Biochemist: The target is a GntR family transcriptional regulator from Alcaligenaceae.

Target sequence: MRSIVGDLLLLRLGDASDGPMNQRLYRAIREAILDGTLPGDTRLPATRDLAAELSIARNTVVHVYAQLQAEGYTRSRQGNGTFVTASVPDAHLATGRSRRHQANGPSGPVLSD

Starting minibinder: HHLLYSEEEEEEEEEEELERDIRDLEELQRFYEQIRAGFEEEIREAEERGASEEEIRRIKRRLRGFEEFYENISAEMKAEIAAQ

Predicted starting complex, target first:
């Protein structure tokens, strides 16, 4: 039985003509966060579990999660995994301006382009 | 009874899985070092331009967040390898 988050992500992945798997997974998670399907404080599946659910290399999931965190969509909690942030950057479906002074966003220089 | 064949196939699969898990951990470690180096360079550049203590603290907090990400995943991988 697949996790609820894994099922939602499978629906959003598209197919191979939409690009490499890492880009498709990144977009699927980011879009689900931005449109509210994955609300703040939602726990993402463990990387091992999601990789198994999607039949992809584990490090592909790791790189996607690292990029999402670098861009401020998620954060890690020690010993507890990766969670959607409570106030997401660039949220088109929410008042994204509510964090402007305290959030700064963005990711470290290597991960954000 | 083909139990012996099953044991040989199982051993080969376990060895391949262990080798993959070790490679994944090594790749994670290299990935972490690249990202950490990027943050350290960002801190160094901020110090050279005279950035405030608050700005430098924000960069360090982002680095610590990434370290927690890495610590969580690497601990899981090491535990999986040790269980084999």
């Amino acid at each position: 039985m697949r996790s609820i988050v894994g099922d939602l992500l499978l629906l959003r992945l598209g197919d191979a003509s939409d690009g490499p798997m890492n880009q498709r997974l990144y977009r699927a998670i980011r879009e689900a966060i931005l449109d509210g399907t994955l609300p703040g404080d939602t726990r993402l599946p463990a990387t091992r579990d999601l990789a198994a659910e999607l039949s992809i290399a584990r490090n592909t999931v790791v790189h996607v999660y690292a990029q999402l965190q670098a861009e401020g969509y998620t954060r890690s909690r020690q010993g507890n995994g990766t969670f959607v942030t409570a106030s997401v950057p660039d949220a088109h479906l929410a008042t994204g301006r509510s964090r402007r002074h305290q959030a700064n966003g963005p990711s470290g220089p290597v991960l954000s382009d | 009874h083909h139990l012996l064949y099953s044991e040989e196939e199982e051993e080969e699969e376990e060895e391949e899985e262990l080798e993959r898990d070790i490679r994944d951990l090594e790749e994670l470690q290299r990935f972490y070092e690249q990202i950490r180096a990027g943050f350290e360079e960002e801190i160094r550049e901020a110090e050279e331009r005279g950035a405030s203590e608050e700005e430098i603290r924000r960069i360090k907090r982002r680095l610590r967040g990434f370290e927690e990400f890495y610590e969580n995943i690497s601990a899981e991988m090491k535990a999986e390898i040790a269980a084999q």

Structural biologist: All structures and binding outcomes here are computed predictions, and none has been measured in an assay.

Biochemist: What does Ile73His do in the binder's second helix?

Structural biologist: Predicted affinity falls sharply. Ile73 only grazes the target's Thr47 and Val62, and with histidine the binder has no reliable placement. A polar ring probably suits this largely nonpolar spot poorly. The starting design remains the running best.

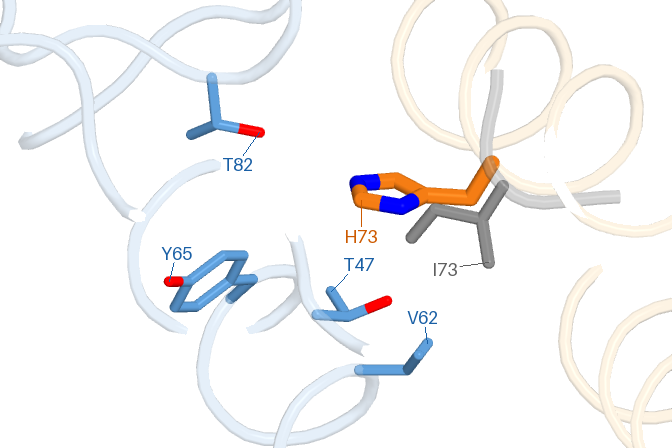
Ile73His near target Thr47, Val62, Tyr65 and Thr82, with the old side chain gray, the new one orange and target residues blue. Here and below, any dashes link polar atoms that lie close in one sampled model; a bond that most other predictions lack is treated as absent in the text.

Biochemist: And Leu25Tyr + Glu27Gly, in the first helix?

Structural biologist: This design is predicted to bind better and becomes the running best. Position 25 makes no lasting target contact with either residue. Glycine gives up Glu27's hydrogen bond to target Asn59, while the binder's Asp21 gains a salt bridge to target Arg48. That charge pair may help, but neither mutation can be credited separately.

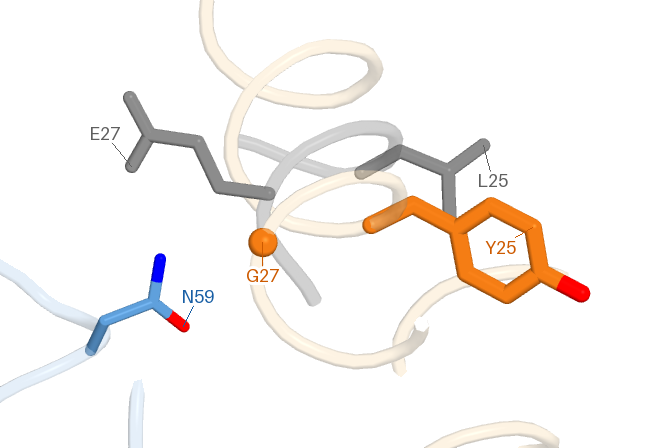
Glu27Gly and Leu25Tyr, shown with target Asn59.

Biochemist: What comes of Phe31Leu + Glu41Ala + Phe69Trp?

Structural biologist: Predicted affinity rises, and all three carry forward. Leu31 covers target Val62, His63 and Ala66 as phenylalanine does, and position 41 stays off the interface. Trp69 keeps the packing against target Tyr65, Ala66 and Gln69, though not Val62.

Elsewhere, the binder's Phe39, Phe66 and Ile73 settle against target Ala70, Ala66 and Thr47, respectively. Its Glu76 loses a salt bridge to target Arg58, and its Glu80 stops packing on target Arg48. Broader hydrophobic packing plausibly outweighs those losses, though the mutations' separate shares are unknown.

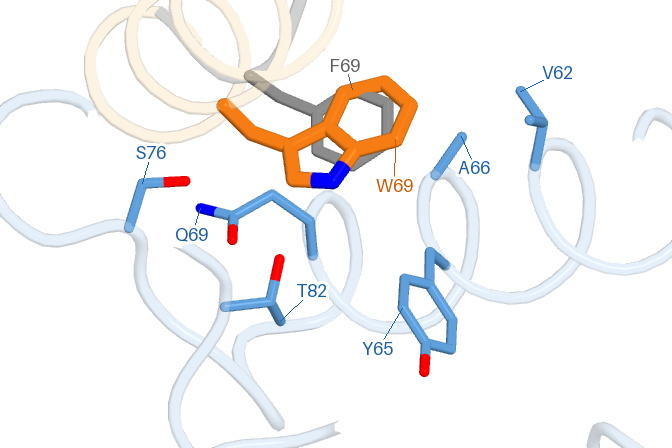
Phe69Trp among target Val62, Tyr65, Ala66, Gln69, Ser76 and Thr82.

Biochemist: How does Leu31Tyr + Glu80Trp compare?

Structural biologist: It underperforms badly in silico, with no dependable binding geometry. In the running best, Leu31 lies against target Val62, His63 and Ala66, and Glu80 pairs with target Arg48 and Arg58. Tryptophan removes that charge, while tyrosine may bury a hydroxyl awkwardly. Either could be responsible.

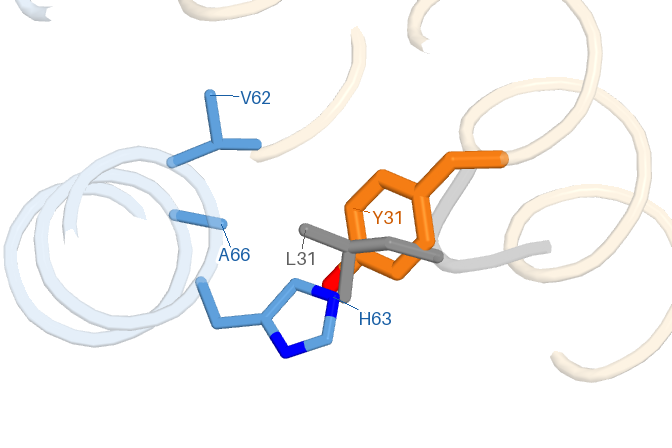
Leu31Tyr beside target Val62, His63 and Ala66.

Biochemist: What about Asp21Ser + Arg62His + Ile73Met?

Structural biologist: The variant is predicted to bind more weakly. Ser21 loses the salt bridge to target Arg48, and the binder's His62 lacks arginine's hydrogen bond to the backbone of target Ala70. Met73 merely brushes target Thr47 and Val62, where isoleucine packs. The binder shifts, and its Glu76 and Glu80 regain their contacts with target Arg58 and Arg48, apparently too little compensation.

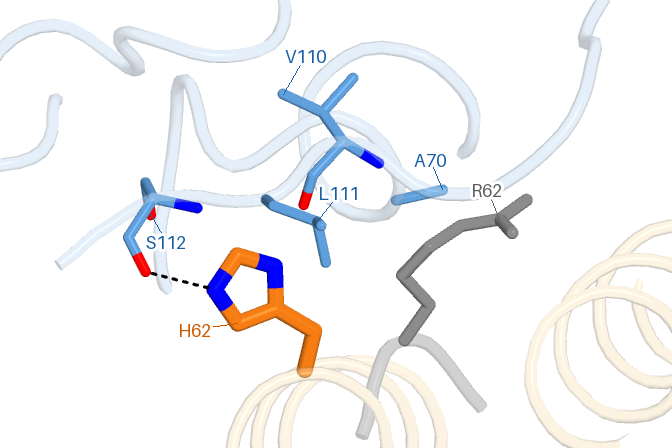
Arg62His with target Ala70, Val110, Leu111 and Ser112.

Biochemist: Does Glu45Asp change anything?

Structural biologist: Predicted affinity holds about level. Neither acid at this first-helix position engages the target. The binder's Asn72 picks up packing against target Gln78 without evident benefit, and the running best stands.

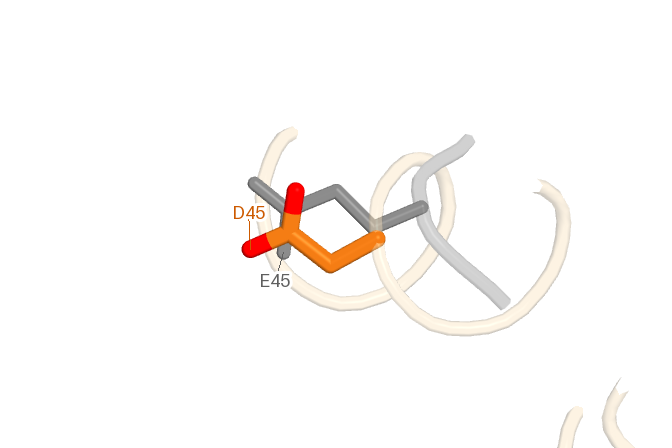
Glu45Asp, with no target residue close enough to draw.

Biochemist: And Leu28Met?

Structural biologist: It is predicted to bind far worse. Leu28 sits at the fringe of target Val62, whereas methionine packs against it. The binder moves: its Asp24 and Phe66 gain packing on target Asn59 and Ala70, but its Ile73 leaves Val62. The unbranched side chain may disturb how the helices sit, although these contacts hardly explain so large a drop.

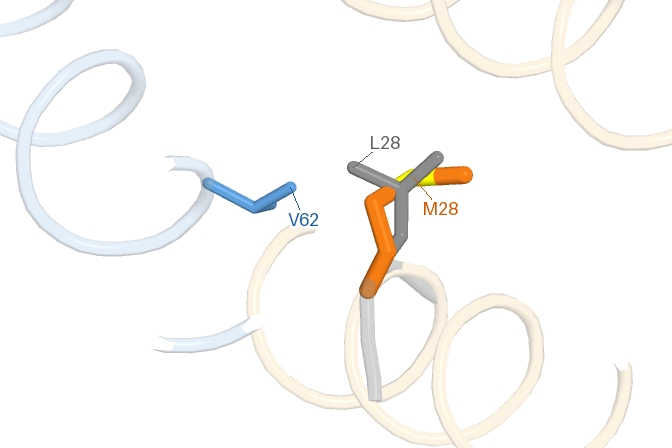
Leu28Met next to target Val62.

Biochemist: What happens with Leu31Lys + Glu76Arg?

Structural biologist: Predicted affinity drops steeply, and no trustworthy complex emerges. Lysine brings a charge where Leu31 packs on target Val62, His63 and Ala66. Glu76 lies just within reach of target Ala46 and Arg58, so arginine there would face another positive charge. Both changes look unfavorable, and this step cannot separate them.

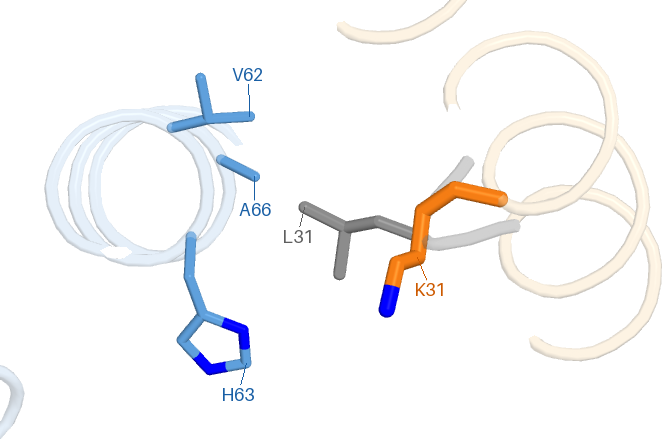
Leu31Lys with target Val62, His63 and Ala66.

Biochemist: How does Phe66Trp + Glu68Gln fare?

Structural biologist: It is predicted to bind much more weakly. Trp66 retains phenylalanine's packing on target Ala66 and Gln69, adds Ala70, and hydrogen-bonds to the Ala66 backbone. Position 68 goes from no steady contact to skimming target Ser76 and Gln78. The binder's Asp24 and Glu76 also gain contacts, while its Ile73 comes off target Val62. That loss may matter, but the contacts leave the size of the decline unexplained.

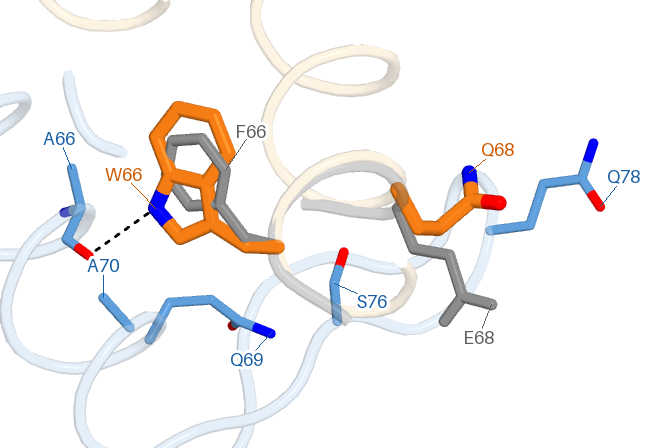
Phe66Trp and Glu68Gln with target Ala66, Gln69, Ala70, Ser76 and Gln78.

Biochemist: And Glu68Asp + Asn72Gln + Glu80Asp?

Structural biologist: This combination underperforms in silico. Asp68 just reaches target Ser76, and Gln72 packs on target Gly79 and Gly81, where asparagine makes only glancing contact nearby. Asp80 preserves the salt bridges to target Arg48 and Arg58. The binder shifts, however, and its Trp69 takes up contact with target Val62 as its Ile73 lets go. Perhaps the shorter acid or longer amide pulls the second helix out of place.

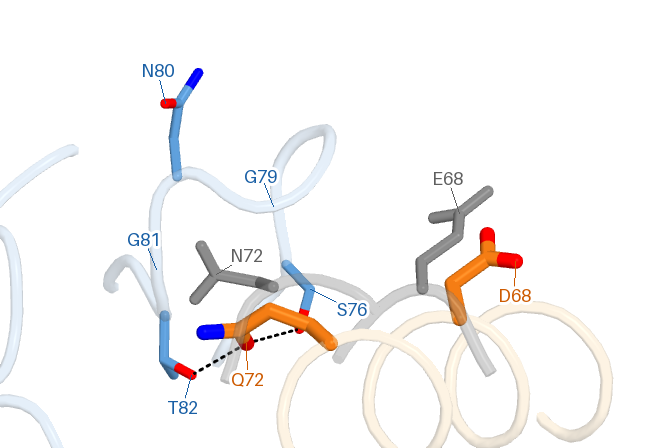
Asn72Gln and Glu68Asp near target Ser76, Gly79, Asn80, Gly81 and Thr82.

Biochemist: What does Ile73Leu give?

Structural biologist: The design is predicted to bind more tightly and takes over as the running best. Leucine packs on target Thr47 and Val62 just as isoleucine does, and the binder's Glu76 recovers its salt bridge to target Arg58. Leucine branches farther from the backbone and favors helices more, which may seat this stretch better while keeping it nonpolar. Here the gain belongs to a single mutation.

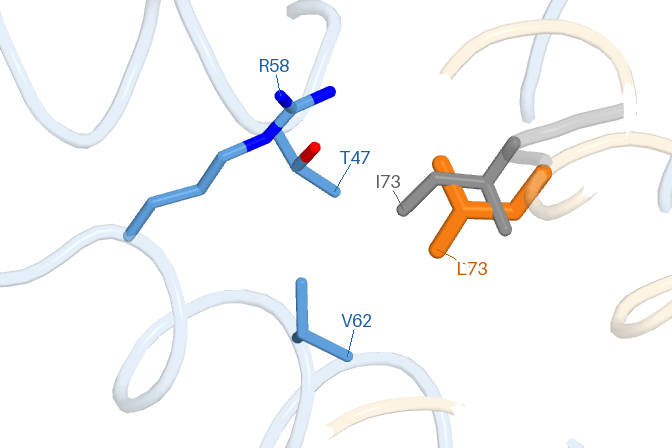
Ile73Leu against target Thr47, Arg58 and Val62.

Biochemist: What about His2Pro + Gln34Asp?

Structural biologist: Predicted binding is essentially unchanged, so neither is kept. Neither position holds a target contact before or after. Proline can break a helix, but so near the chain's start it probably disturbs little.

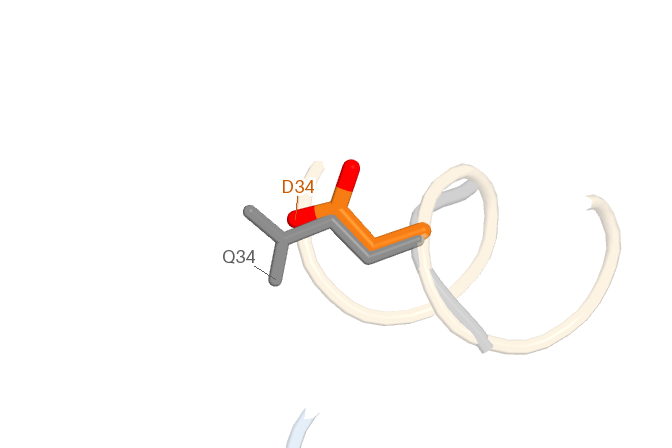
Gln34Asp, with no target residue within drawing range.

Biochemist: And Glu14Arg?

Structural biologist: It performs about the same in silico. This first-helix position stays clear of the target with either side chain, which is presumably why reversing its charge matters so little.

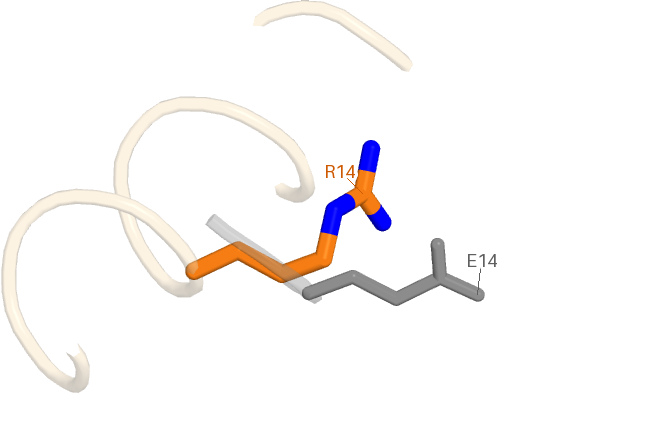
Glu14Arg, with no target residue near enough to show.

Biochemist: How does Gln34Asp + Glu42Gln do?

Structural biologist: Predicted affinity scarcely moves, and the running best stays. Position 34 remains out of contact. Gln42 brushes Leu111 in the target's tail, which glutamate does not engage, and the binder's Phe66 loses its packing on target Gln69. These differences seem either minor or offsetting.

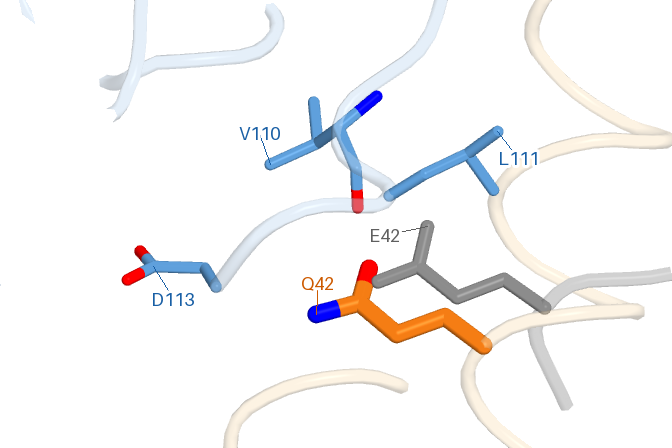
Glu42Gln near target Val110, Leu111 and Asp113.

Biochemist: What follows from Asp24Ser + Phe66His + Met77Gln?

Structural biologist: The variant is predicted to bind far worse and has no convincing docked position. In the running best, Asp24 and Met77 rest against target Arg58, and Phe66 covers target Ala66, Gln69 and Ala70. Serine is shorter, while histidine and glutamine make hydrophobic positions polar. Lost packing is a likely cause, though no single mutation can be blamed.

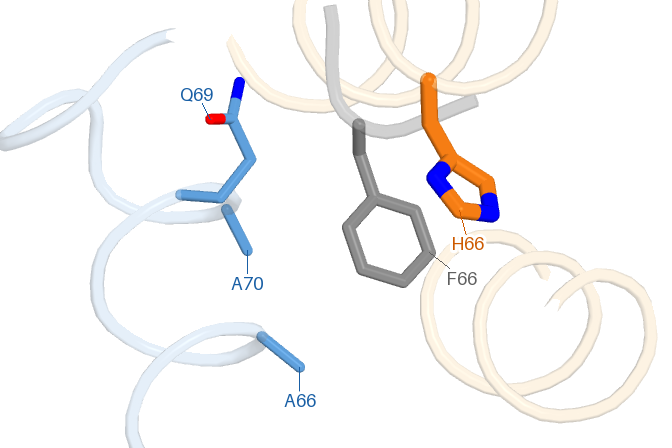
Phe66His beside target Ala66, Gln69 and Ala70.

Biochemist: And Glu42Gln + Asn72Asp?

Structural biologist: The pair matches the running best in silico without replacing it. Gln42 now packs on target Gly108. Asp72 keeps asparagine's hydrogen bond to target Ser76 and its packing on Gln78, so the similar shape seems to serve with or without a charge.

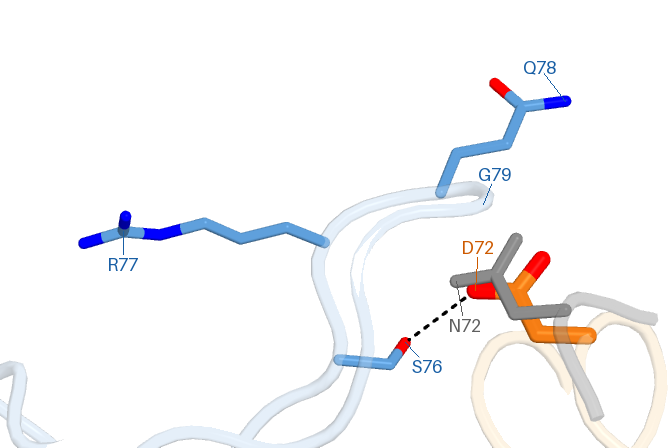
Asn72Asp alongside target Ser76, Arg77, Gln78 and Gly79.

Biochemist: What is the effect of Asp21Leu + Ile35Leu + Gly65Leu?

Structural biologist: Predicted affinity falls. Leu21 cannot form the salt bridge to target Arg48 and only skims Arg58. Leu35 keeps the packing on target Ala66 and adds Pro109. Leu65 retains glycine's backbone hydrogen bond to target Gln69 and leans on Arg75, but the binder's Phe66 slips off Gln69. The new packing evidently does not repay what is lost, with the salt bridge one plausible culprit.

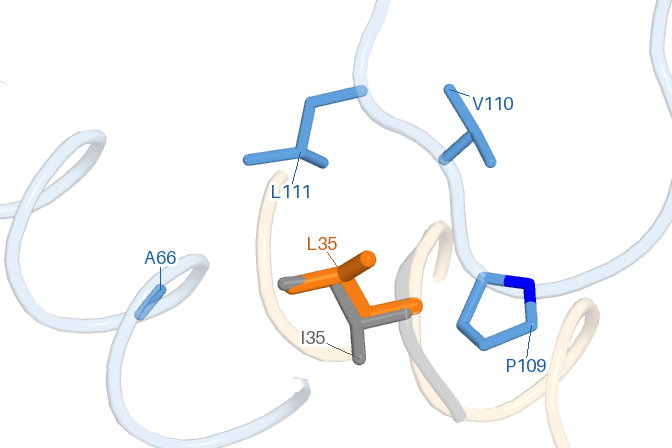
Ile35Leu with target Ala66, Pro109, Val110 and Leu111.

Biochemist: And Gln34Asp by itself?

Structural biologist: It is predicted to bind about equally well and is not kept. Neither side chain has a stable target contact, consistent with the earlier pairs containing this mutation.

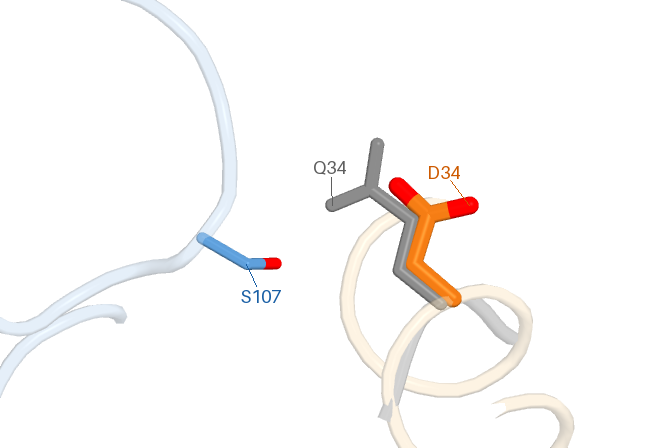
Gln34Asp, shown with target Ser107.

Biochemist: How does Leu28Val + Phe39Met + Gly65Asp turn out?

Structural biologist: Predicted affinity falls a long way. Val28 packs on target Val62, which leucine only grazes, and Met39 takes over phenylalanine's contact with target Ala70. Asp65 keeps the backbone hydrogen bond to target Gln69 and adds a salt bridge to Arg75. The binder's Asp24 trades packing on target Arg58 for a backbone hydrogen bond to Asn59. These contacts do not account for the loss. As with Leu28Met, though, closer contact from position 28 accompanies much weaker predicted binding.

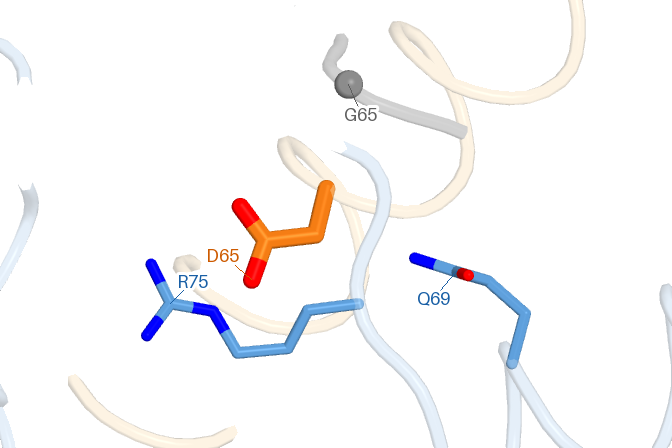
Gly65Asp with target Gln69 and Arg75.

Biochemist: Which design comes out best overall?

Structural biologist: The one carrying Leu25Tyr + Glu27Gly + Phe31Leu + Glu41Ala + Phe69Trp + Ile73Leu. It is predicted to bind far better than the starting design, with a confidently modelled interface.

Final sequence: HHLLYSEEEEEEEEEEELERDIRDYEGLQRLYEQIRAGFEAEIREAEERGASEEEIRRIKRRLRGFEEWYENLSAEMKAEIAAQ

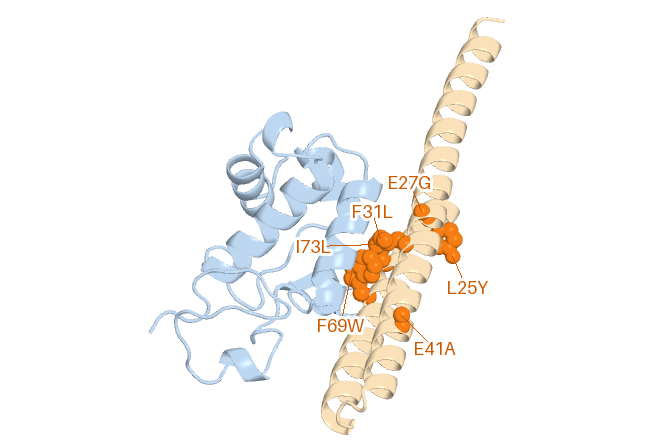
The whole final complex, with the target pale blue, the binder pale orange and side chains that differ from the start as orange spheres.

Biochemist: So what does this target want from a binder?

Structural biologist: The predictions favor a hydrophobic face against the target helix spanning Val62 to Ala70. The binder supplies Leu31, Ile35 and Phe39 from its first helix and the aromatic Phe66 and Trp69 from its second. Leucine is preferred at binder position 73, against target Thr47 and Val62, and is the only gain traced to one mutation.

Beside that patch, the predictions favor acids facing target Arg48 and Arg58. The binder's Asp21, Glu76 and Glu80 form the salt bridges, while its Asp24 and Met77 pack on Arg58. Hydrogen bonds line the other edge: binder Arg62 to the backbone of target Ala70, the binder's Gly65 backbone to target Gln69, and asparagine or aspartate at binder position 72 to target Ser76. Binder positions 2, 14, 34, 42 and 45 tolerate the substitutions tried.

The predictions argue against histidine at binder position 73 and methionine at 28. With less certainty, since these mutations come in groups, they also disfavor polar or charged residues at 31, replacing Phe66 or Gly65, and removing the acids that face the target's arginines. Extra contacts alone are a poor guide, particularly when binder position 73 loses its hold on target Val62.